Client: Which surface of the target does this antibody Fv cover?

Consultant: A mostly helical patch, with its adjoining loops, on a DUF4351 domain-containing protein from Fimbriiglobus ruber. Every structure here is computed, and each effect on binding is a judgement drawn from a model's rating of the interface, with nothing measured.

Client: The target sequence is: MEMTESQVVNEWISRGEARGRLVGRRQSLLRLLTKRFSGAVPDEVVRFINEQESPEVLDHWFDAAVEVYTFPQFLAVLKM

The starting design is: VH: QVQLQESGAEVMKPGASVKISCKATGYTYTLYDDEWVKQRPGHGLEWIGEIYPNFGLIYYNEKFKGKATFTADTSSNTAYMQLSSLTSEDSAVYYCARSASDNEYWGQGTTLTVSS VL: DIELTQSPATLSVTPGDSVSLSCRASQSVSSYLHWYQQKSHESPRLLIKYVSTRASGIPSRFSGSGSGTDFTLSINSVETEDFGMYFCQQTFPLPYTFGGGTKLEIK

Predicted starting complex, target first:
């Protein structure tokens, strides 16, 4: 079953919008961590966050990054 | 089933160094931290610090900075703690513990005796 | 460093009794308070994490409560395998610290 040209273009737009929301969530989380915990987020943590494809998990990590008091407490949330 | 196996008991002279190992088996988690705890009669449990091998992060209790050094070999799933410049105060049981996902695992403990 | 004071130092009970163990922090640890059991010649075992969440495989007779500076571990109907040492631990600020322990022993 083949898609029409209009269906293909609409799917491309939808995938681009979903990708943009993931990138935005990742960037917001990394910015928050840098501001709250004084210093560069370790490269391996940056990679781990950027490999997350679930916007719901990224939102959960963001909420945790707001709520915890220390960086190790945030890392405990990532292990889950 | 995850198991942590620590290296065997050690008897050392003052001034020496020792390296205690903690090998995990039956485990495939990609994200975890290893912690080290000291236990002496009359002093209870003391947290020495923790290492996140996947992130290259180490946190020491300030009391143990310069005494303890953590390393890890992720390919062999083994954590190490080196204790330097040993004194009688270092005589204790040393535990490793690993936190991964929703679980925590403890080694059997390594008894260190430092005597002249 | 945050000091955790456990009381009583020793509890002598008969199997079937219900008990409460206290842990008091020298300053607030929020909800970053955990409980461990250590039997003679064994490694510590995590019982309760974050005040009230039982660790995997821990029987429901163990429960935790409290907040801030005052915390309680409750054991409903003590069983013979429950005798041993109990420690609280805080993971609020570094360094993490443990309480001095409460010994639960058979009367």
């Amino acid at each position: 079953m083949e898609m029409t040209e209009s269906q293909v273009v609409n799917e491309w737009i939808s995938r681009g919008e979903a990708r943009g929301r993931l990138v935005g969530r990742r960037q917001s989380l990394l910015r928050l961590l840098t501001k709250r915990f004084s210093g560069a987020v370790p490269d391996e943590v940056v990679r781990f966050i950027n490999e997350q494809e679930s916007p719901e998990v990224l939102d959960h990590w963001f909420d945790a990054a707001v709520e915890v008091y220390t960086f190790p407490q945030f890392l405990a949330v990532l292990k889950m | 089933q995850v198991q942590l196996q620590e290296s065997g008991a050690e008897v050392m002279k003052p001034g020496a160094s020792v390296k205690i190992s903690c090998k995990a088996t039956g485990y495939t988690y990609t994200l975890y931290d290893d912690e080290w705890v000291k236990q002496r009669p009359g002093h209870g449990l003391e947290w020495i610090g923790e290492i996140y091998p996947n992130f290259g992060l180490i946190y020491y209790n300030e009391k143990f900075k310069g005494k303890a050094t953590f390393t890890a070999d992720t390919s062999s799933n083994t954590a190490y703690m080196q204790l330097s410049s040993l004194t009688s105060e270092d005589s204790a049981v040393y535990y490793c513990a690993r936190s991964a996902s929703d679980n925590e695992y403890w080694g059997q403990g390594t008894t260190l005796t430092v005597s002249s | 460093d945050i000091e955790l004071t456990q009381s009583p130092a020793t509890l002598s009970v008969t199997p079937g009794d219900s008990v409460s163990l206290s842990c008091r922090a020298s300053q607030s640890v929020s909800s970053y308070l955990h409980w461990y059991q250590q039997k003679s010649h064994e490694s510590p075992r995590l019982l309760i994490k974050y005040v009230s969440t039982r660790a995997s495989g821990i029987p429901s007779r163990f429960s935790g409560s409290g907040s801030g500076t005052d915390f309680t571990l409750s054991i409903n109907s003590v069983e013979t395998e429950d005798f041993g040492m109990y420690f609280c631990q805080q993971t609020f600020p570094l360094p993490y610290t443990f309480g001095g322990g409460t010994k639960l022993e058979i009367k």

How do the two meet?

Consultant: I number each chain sequentially, marking heavy-chain residues H: and light-chain residues L:, while target residues have no prefix. The heavy chain covers a hydrophobic stretch that includes Val45, Phe48, Leu75 and Leu78, and H:Asp33 forms a salt bridge with Lys79. The light chain meets Tyr69 and Gln73. Each variant is built on and compared with the reference, the best design so far.

Client: What does L:Tyr32→Phe do?

Consultant: Predicted affinity falls sharply. In the reference, this CDR-L1 tyrosine rests against Tyr69 and Gln73, but the variant cannot be placed on the target with confidence. The swap removes only the hydroxyl, which suggests that a polar tip matters beside the glutamine.

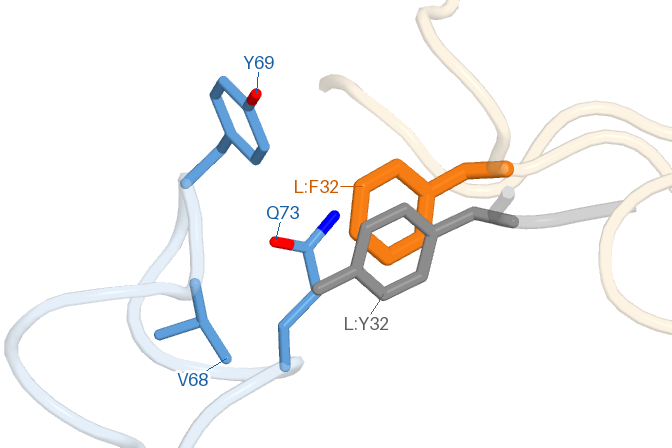
L:Tyr32→Phe beside target Val68, Tyr69 and Gln73, with the old side chain gray, the new one orange and target residues blue. In every panel, a dashed line is a polar contact in that particular model; only those that persist from model to model count as bonds in the text.

Client: And H:Tyr52→Ser, in CDR-H2?

Consultant: That brings a large fall in predicted affinity. The tyrosine lies against Leu75, and with serine no reliable binding position emerges. Serine keeps a hydroxyl but is probably too short to cover the leucine as the ring does.

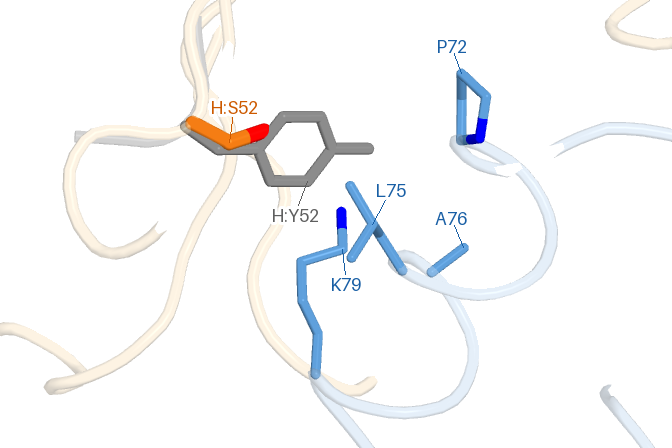
H:Tyr52→Ser, laid onto the reference pose, near target Pro72, Leu75, Ala76 and Lys79.

Client: How does L:Tyr96→Met fare?

Consultant: Predicted affinity drops steeply, and the modelled complex becomes uncertain. This CDR-L3 tyrosine only grazes Pro72, so its target contacts don't explain the loss. The ring may help support the surrounding loops.

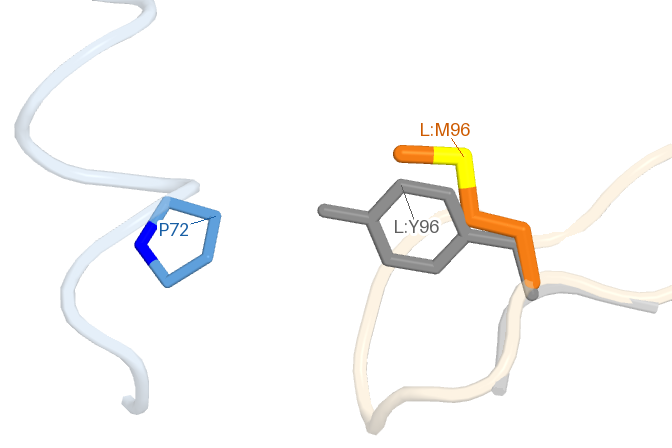
L:Tyr96→Met, laid onto the reference pose, with target Pro72.

Client: What about H:Tyr52→Trp + H:Phe55→Val?

Consultant: The pair sends predicted affinity far down, with no dependable pose. In the reference, both residues touch Leu75, and H:Phe55 also spreads over Glu44, Val45, Phe48 and Leu78. Valine might leave that patch uncovered, or tryptophan might crowd it. This variant cannot separate the two.

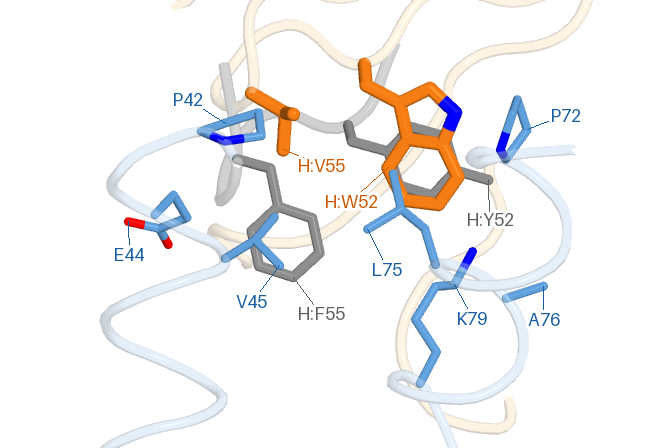
H:Tyr52→Trp + H:Phe55→Val among target residues including Glu44, Val45, Leu75 and Lys79.

Client: And H:Phe55→Tyr?

Consultant: Predicted affinity falls a long way. The phenylalanine's broad contact gives way to an unresolved placement. Its surroundings are mostly hydrophobic, so the added hydroxyl plausibly lacks either room or a hydrogen-bond partner.

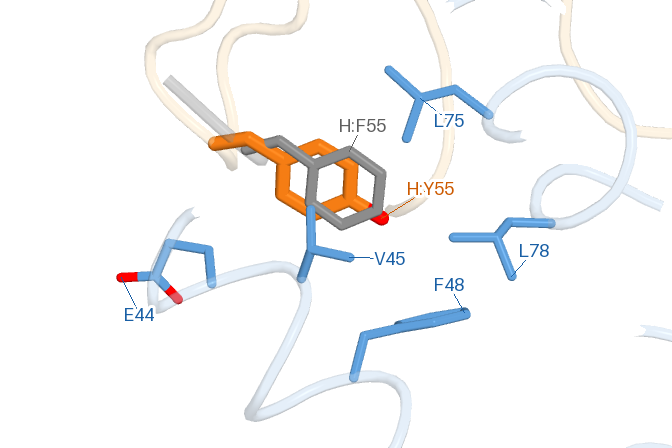
H:Phe55→Tyr, laid onto the reference pose, against target Glu44, Val45, Phe48, Leu75 and Leu78.

Client: In CDR-H1, what comes of H:Leu31→Tyr + H:Asp33→Trp?

Consultant: A steep fall in predicted affinity, and no trustworthy arrangement of the complex. H:Leu31 normally nestles against Phe48, Leu78 and Lys79, while H:Asp33 pairs with the lysine's charge. The swaps add bulk and remove the acid. Either could be responsible.

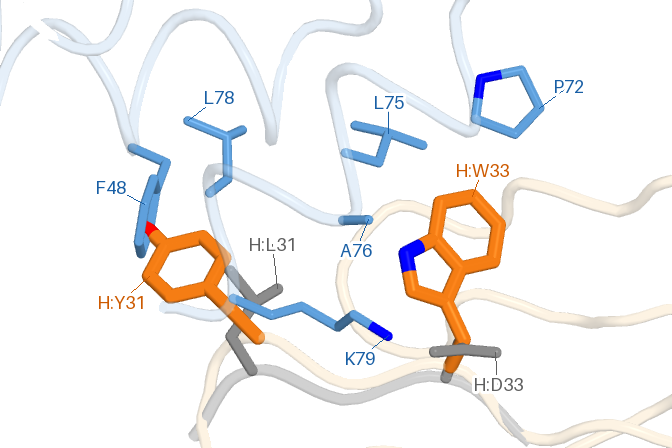
H:Leu31→Tyr + H:Asp33→Trp, laid onto the reference pose, near target Phe48, Leu75, Leu78 and Lys79.

Client: What happens with H:Leu57→Pro?

Consultant: Predicted affinity is much lower. The leucine contacts Pro42 and Leu75, whereas the proline variant has no convincing fit. Proline has less reach and restricts the backbone, so it may both give up that packing and distort CDR-H2.

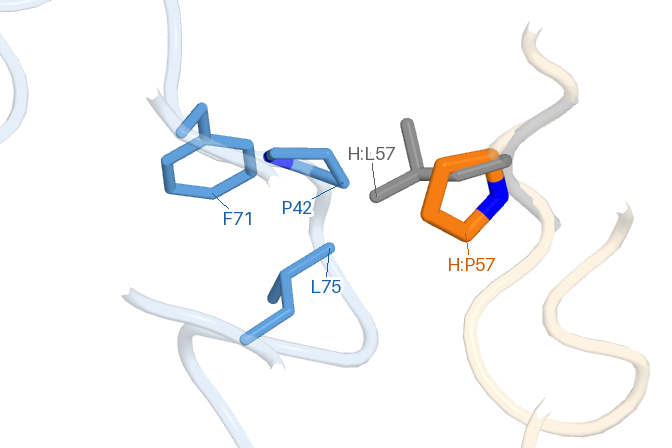
H:Leu57→Pro, laid onto the reference pose, beside target Pro42, Phe71 and Leu75.

Client: And H:Leu31→Val + H:Ser99→Asp?

Consultant: Predicted affinity rises sharply, and this variant becomes the reference. Valine keeps the leucine's contacts with Phe48, Leu78 and Lys79. In CDR-H3, where serine only brushes Lys79, aspartate lies against it and forms a salt bridge.

Elsewhere, L:Ser30 gains contact with Tyr69 and L:Tyr32 gains a hydrogen bond to Gln73, while H:Ser101 loses its backbone hydrogen bond with Lys79. A smaller side chain might let the Fv settle differently, and an acid suits a lysine, but this comparison cannot divide the credit.

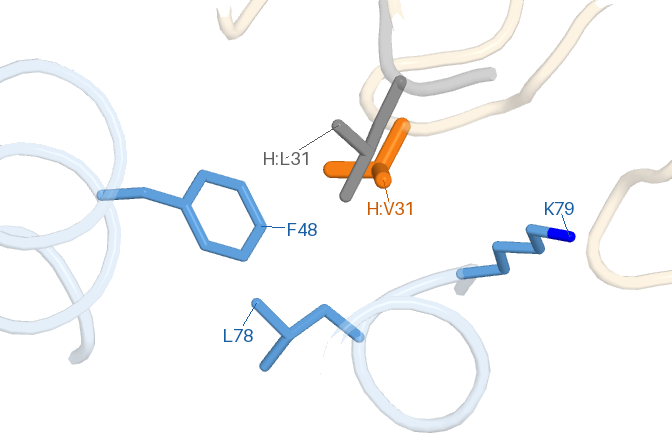
H:Leu31→Val against target Phe48, Leu78 and Lys79.

Client: On that reference, what does L:Tyr32→Ile do?

Consultant: It lowers predicted affinity greatly. Isoleucine still touches Gln73 but gives up the tyrosine's hydrogen bond to it and the contact with Tyr69. The backbones of L:Thr91 and L:Phe92 also lose their hydrogen bonds to Gln73. The tyrosine seems to help hold this whole polar arrangement together.

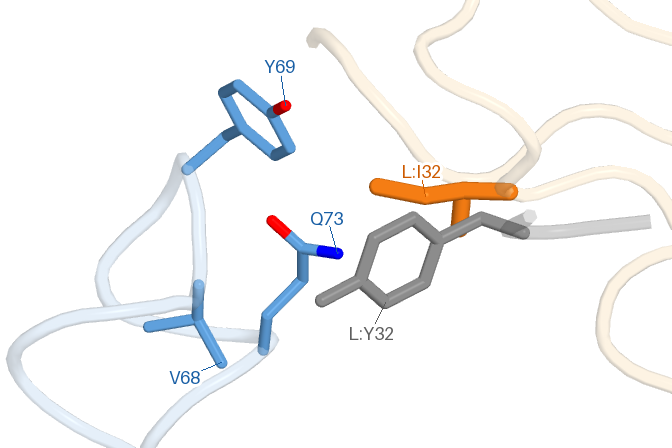
L:Tyr32→Ile near target Val68, Tyr69 and Gln73.

Client: And L:Tyr32→Val?

Consultant: Predicted affinity falls heavily, with the pose left in doubt. Valine probably cannot span Tyr69 and Gln73, and its side chain cannot hydrogen-bond. Together with phenylalanine and isoleucine, it suggests that this position needs the tyrosine's reach and hydroxyl combined.

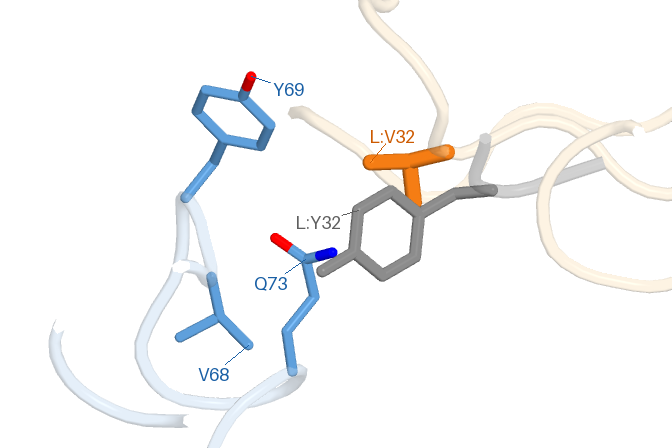
L:Tyr32→Val with target Val68, Tyr69 and Gln73.

Client: What about H:Thr30→Phe?

Consultant: Predicted affinity falls, though less drastically. Threonine and phenylalanine both contact Phe48, so the larger ring finds no new partner. The contacts alone don't say why it does worse.

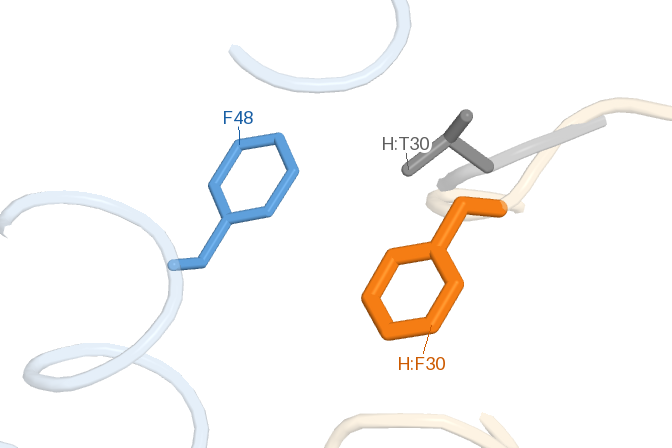
H:Thr30→Phe next to target Phe48.

Client: How does H:Ala100→Ile turn out?

Consultant: The fall in predicted affinity is large. This CDR-H3 alanine just skims Lys79, and isoleucine makes no consistent target contact. H:Val31 also loses touch with Leu78, so the branched side chain may be displacing neighbouring loops.

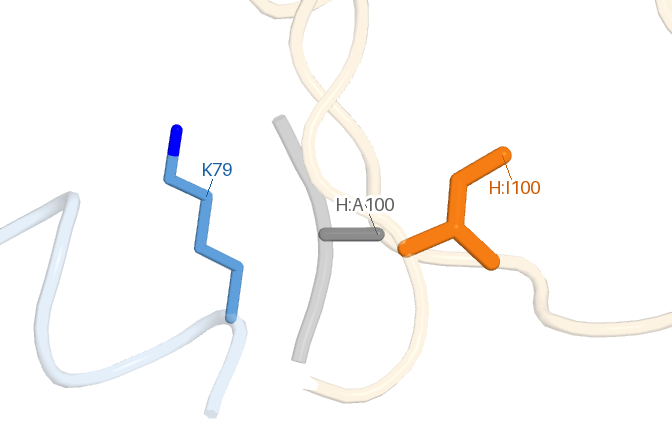
H:Ala100→Ile near target Lys79.

Client: And H:Asn54→Leu?

Consultant: Predicted affinity rises clearly, making this the new reference. The asparagine hardly reaches Glu44, whereas leucine settles against Phe48. A nonpolar side chain on that aromatic ring probably extends the hydrophobic contact made by neighbouring H:Phe55.

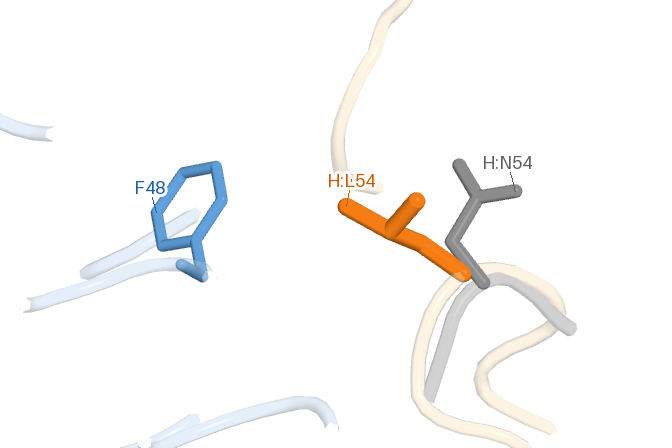
H:Asn54→Leu beside target Phe48.

Client: What does H:Asp99→Ser do there?

Consultant: Predicted affinity stays about level, and the reference keeps its aspartate. Serine still lies against Lys79, with a hydrogen bond replacing the salt bridge, while H:Thr30 loses a backbone hydrogen bond with Met80. The charge at H:99 therefore looks dispensable here. That points toward H:Val31 as the main source of the earlier paired gain, although this comparison includes H:Leu54.

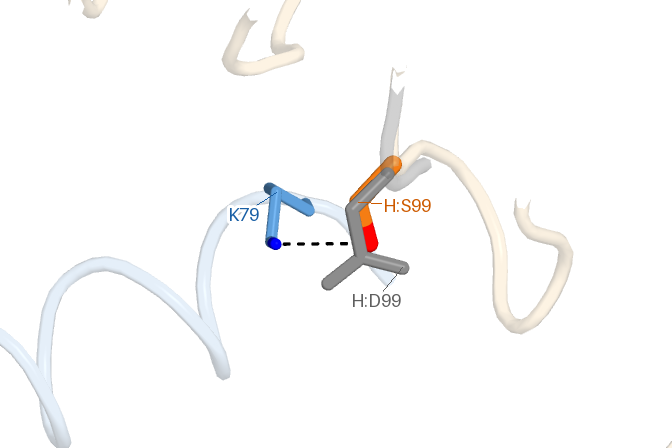
H:Asp99→Ser at target Lys79.

Client: And H:Tyr52→Ile?

Consultant: Predicted affinity plunges. In this reference, the tyrosine contacts both Leu75 and Lys79, and the isoleucine variant finds no credible placement. Hydrophobicity alone appears insufficient. Given the serine result too, the tyrosine's long, flat shape probably matters.

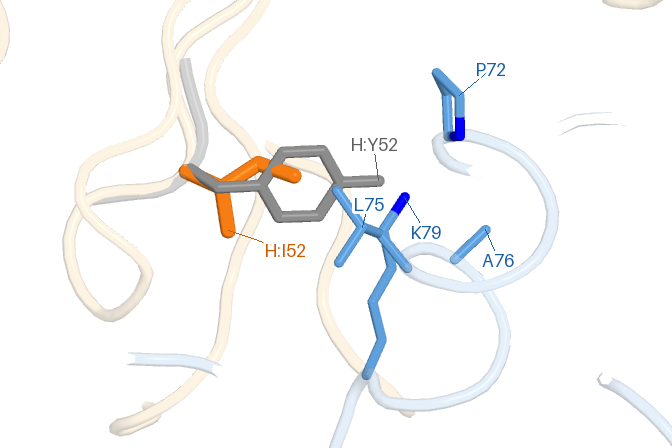
H:Tyr52→Ile, laid onto the reference pose, near target Pro72, Leu75, Ala76 and Lys79.

Client: Which design comes out best overall?

Consultant: The one carrying H:Leu31→Val + H:Asn54→Leu + H:Ser99→Asp. Its predicted affinity is far above the start's, and its interface is confidently modelled.

Its sequence is: VH: QVQLQESGAEVMKPGASVKISCKATGYTYTVYDDEWVKQRPGHGLEWIGEIYPLFGLIYYNEKFKGKATFTADTSSNTAYMQLSSLTSEDSAVYYCARDASDNEYWGQGTTLTVSS VL: DIELTQSPATLSVTPGDSVSLSCRASQSVSSYLHWYQQKSHESPRLLIKYVSTRASGIPSRFSGSGSGTDFTLSINSVETEDFGMYFCQQTFPLPYTFGGGTKLEIK

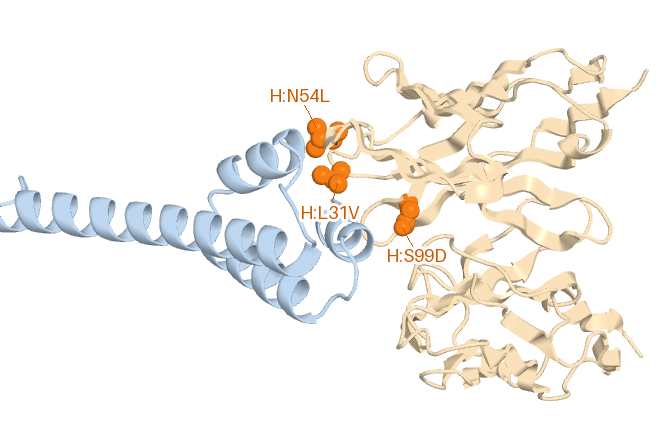
The whole final complex, with the target pale blue, the binder pale orange and side chains that differ from the start as orange spheres.

Client: So what does this target want from a binder?

Consultant: The predictions favor closely fitted nonpolar cover for the patch around Phe48, Leu75 and Leu78. That means phenylalanine at H:55, leucines at H:54 and H:57, the ring of H:Tyr52 and a compact valine at H:31, whose backbone also bonds to Met80.

Lys79 takes polar partners. H:Asp33 supplies a salt bridge, though its contribution is never isolated, and either aspartate or serine serves at H:99. At Tyr69 and Gln73, the predictions favor L:Tyr32, supported by backbone hydrogen bonds from L:Thr91 and L:Phe92 to the glutamine.

They argue against adding a hydroxyl at H:55, removing the one at L:32, shrinking H:52, placing proline at H:57 or adding bulk at H:30 and H:100. They also favor keeping L:Tyr96, despite how little of the target it touches.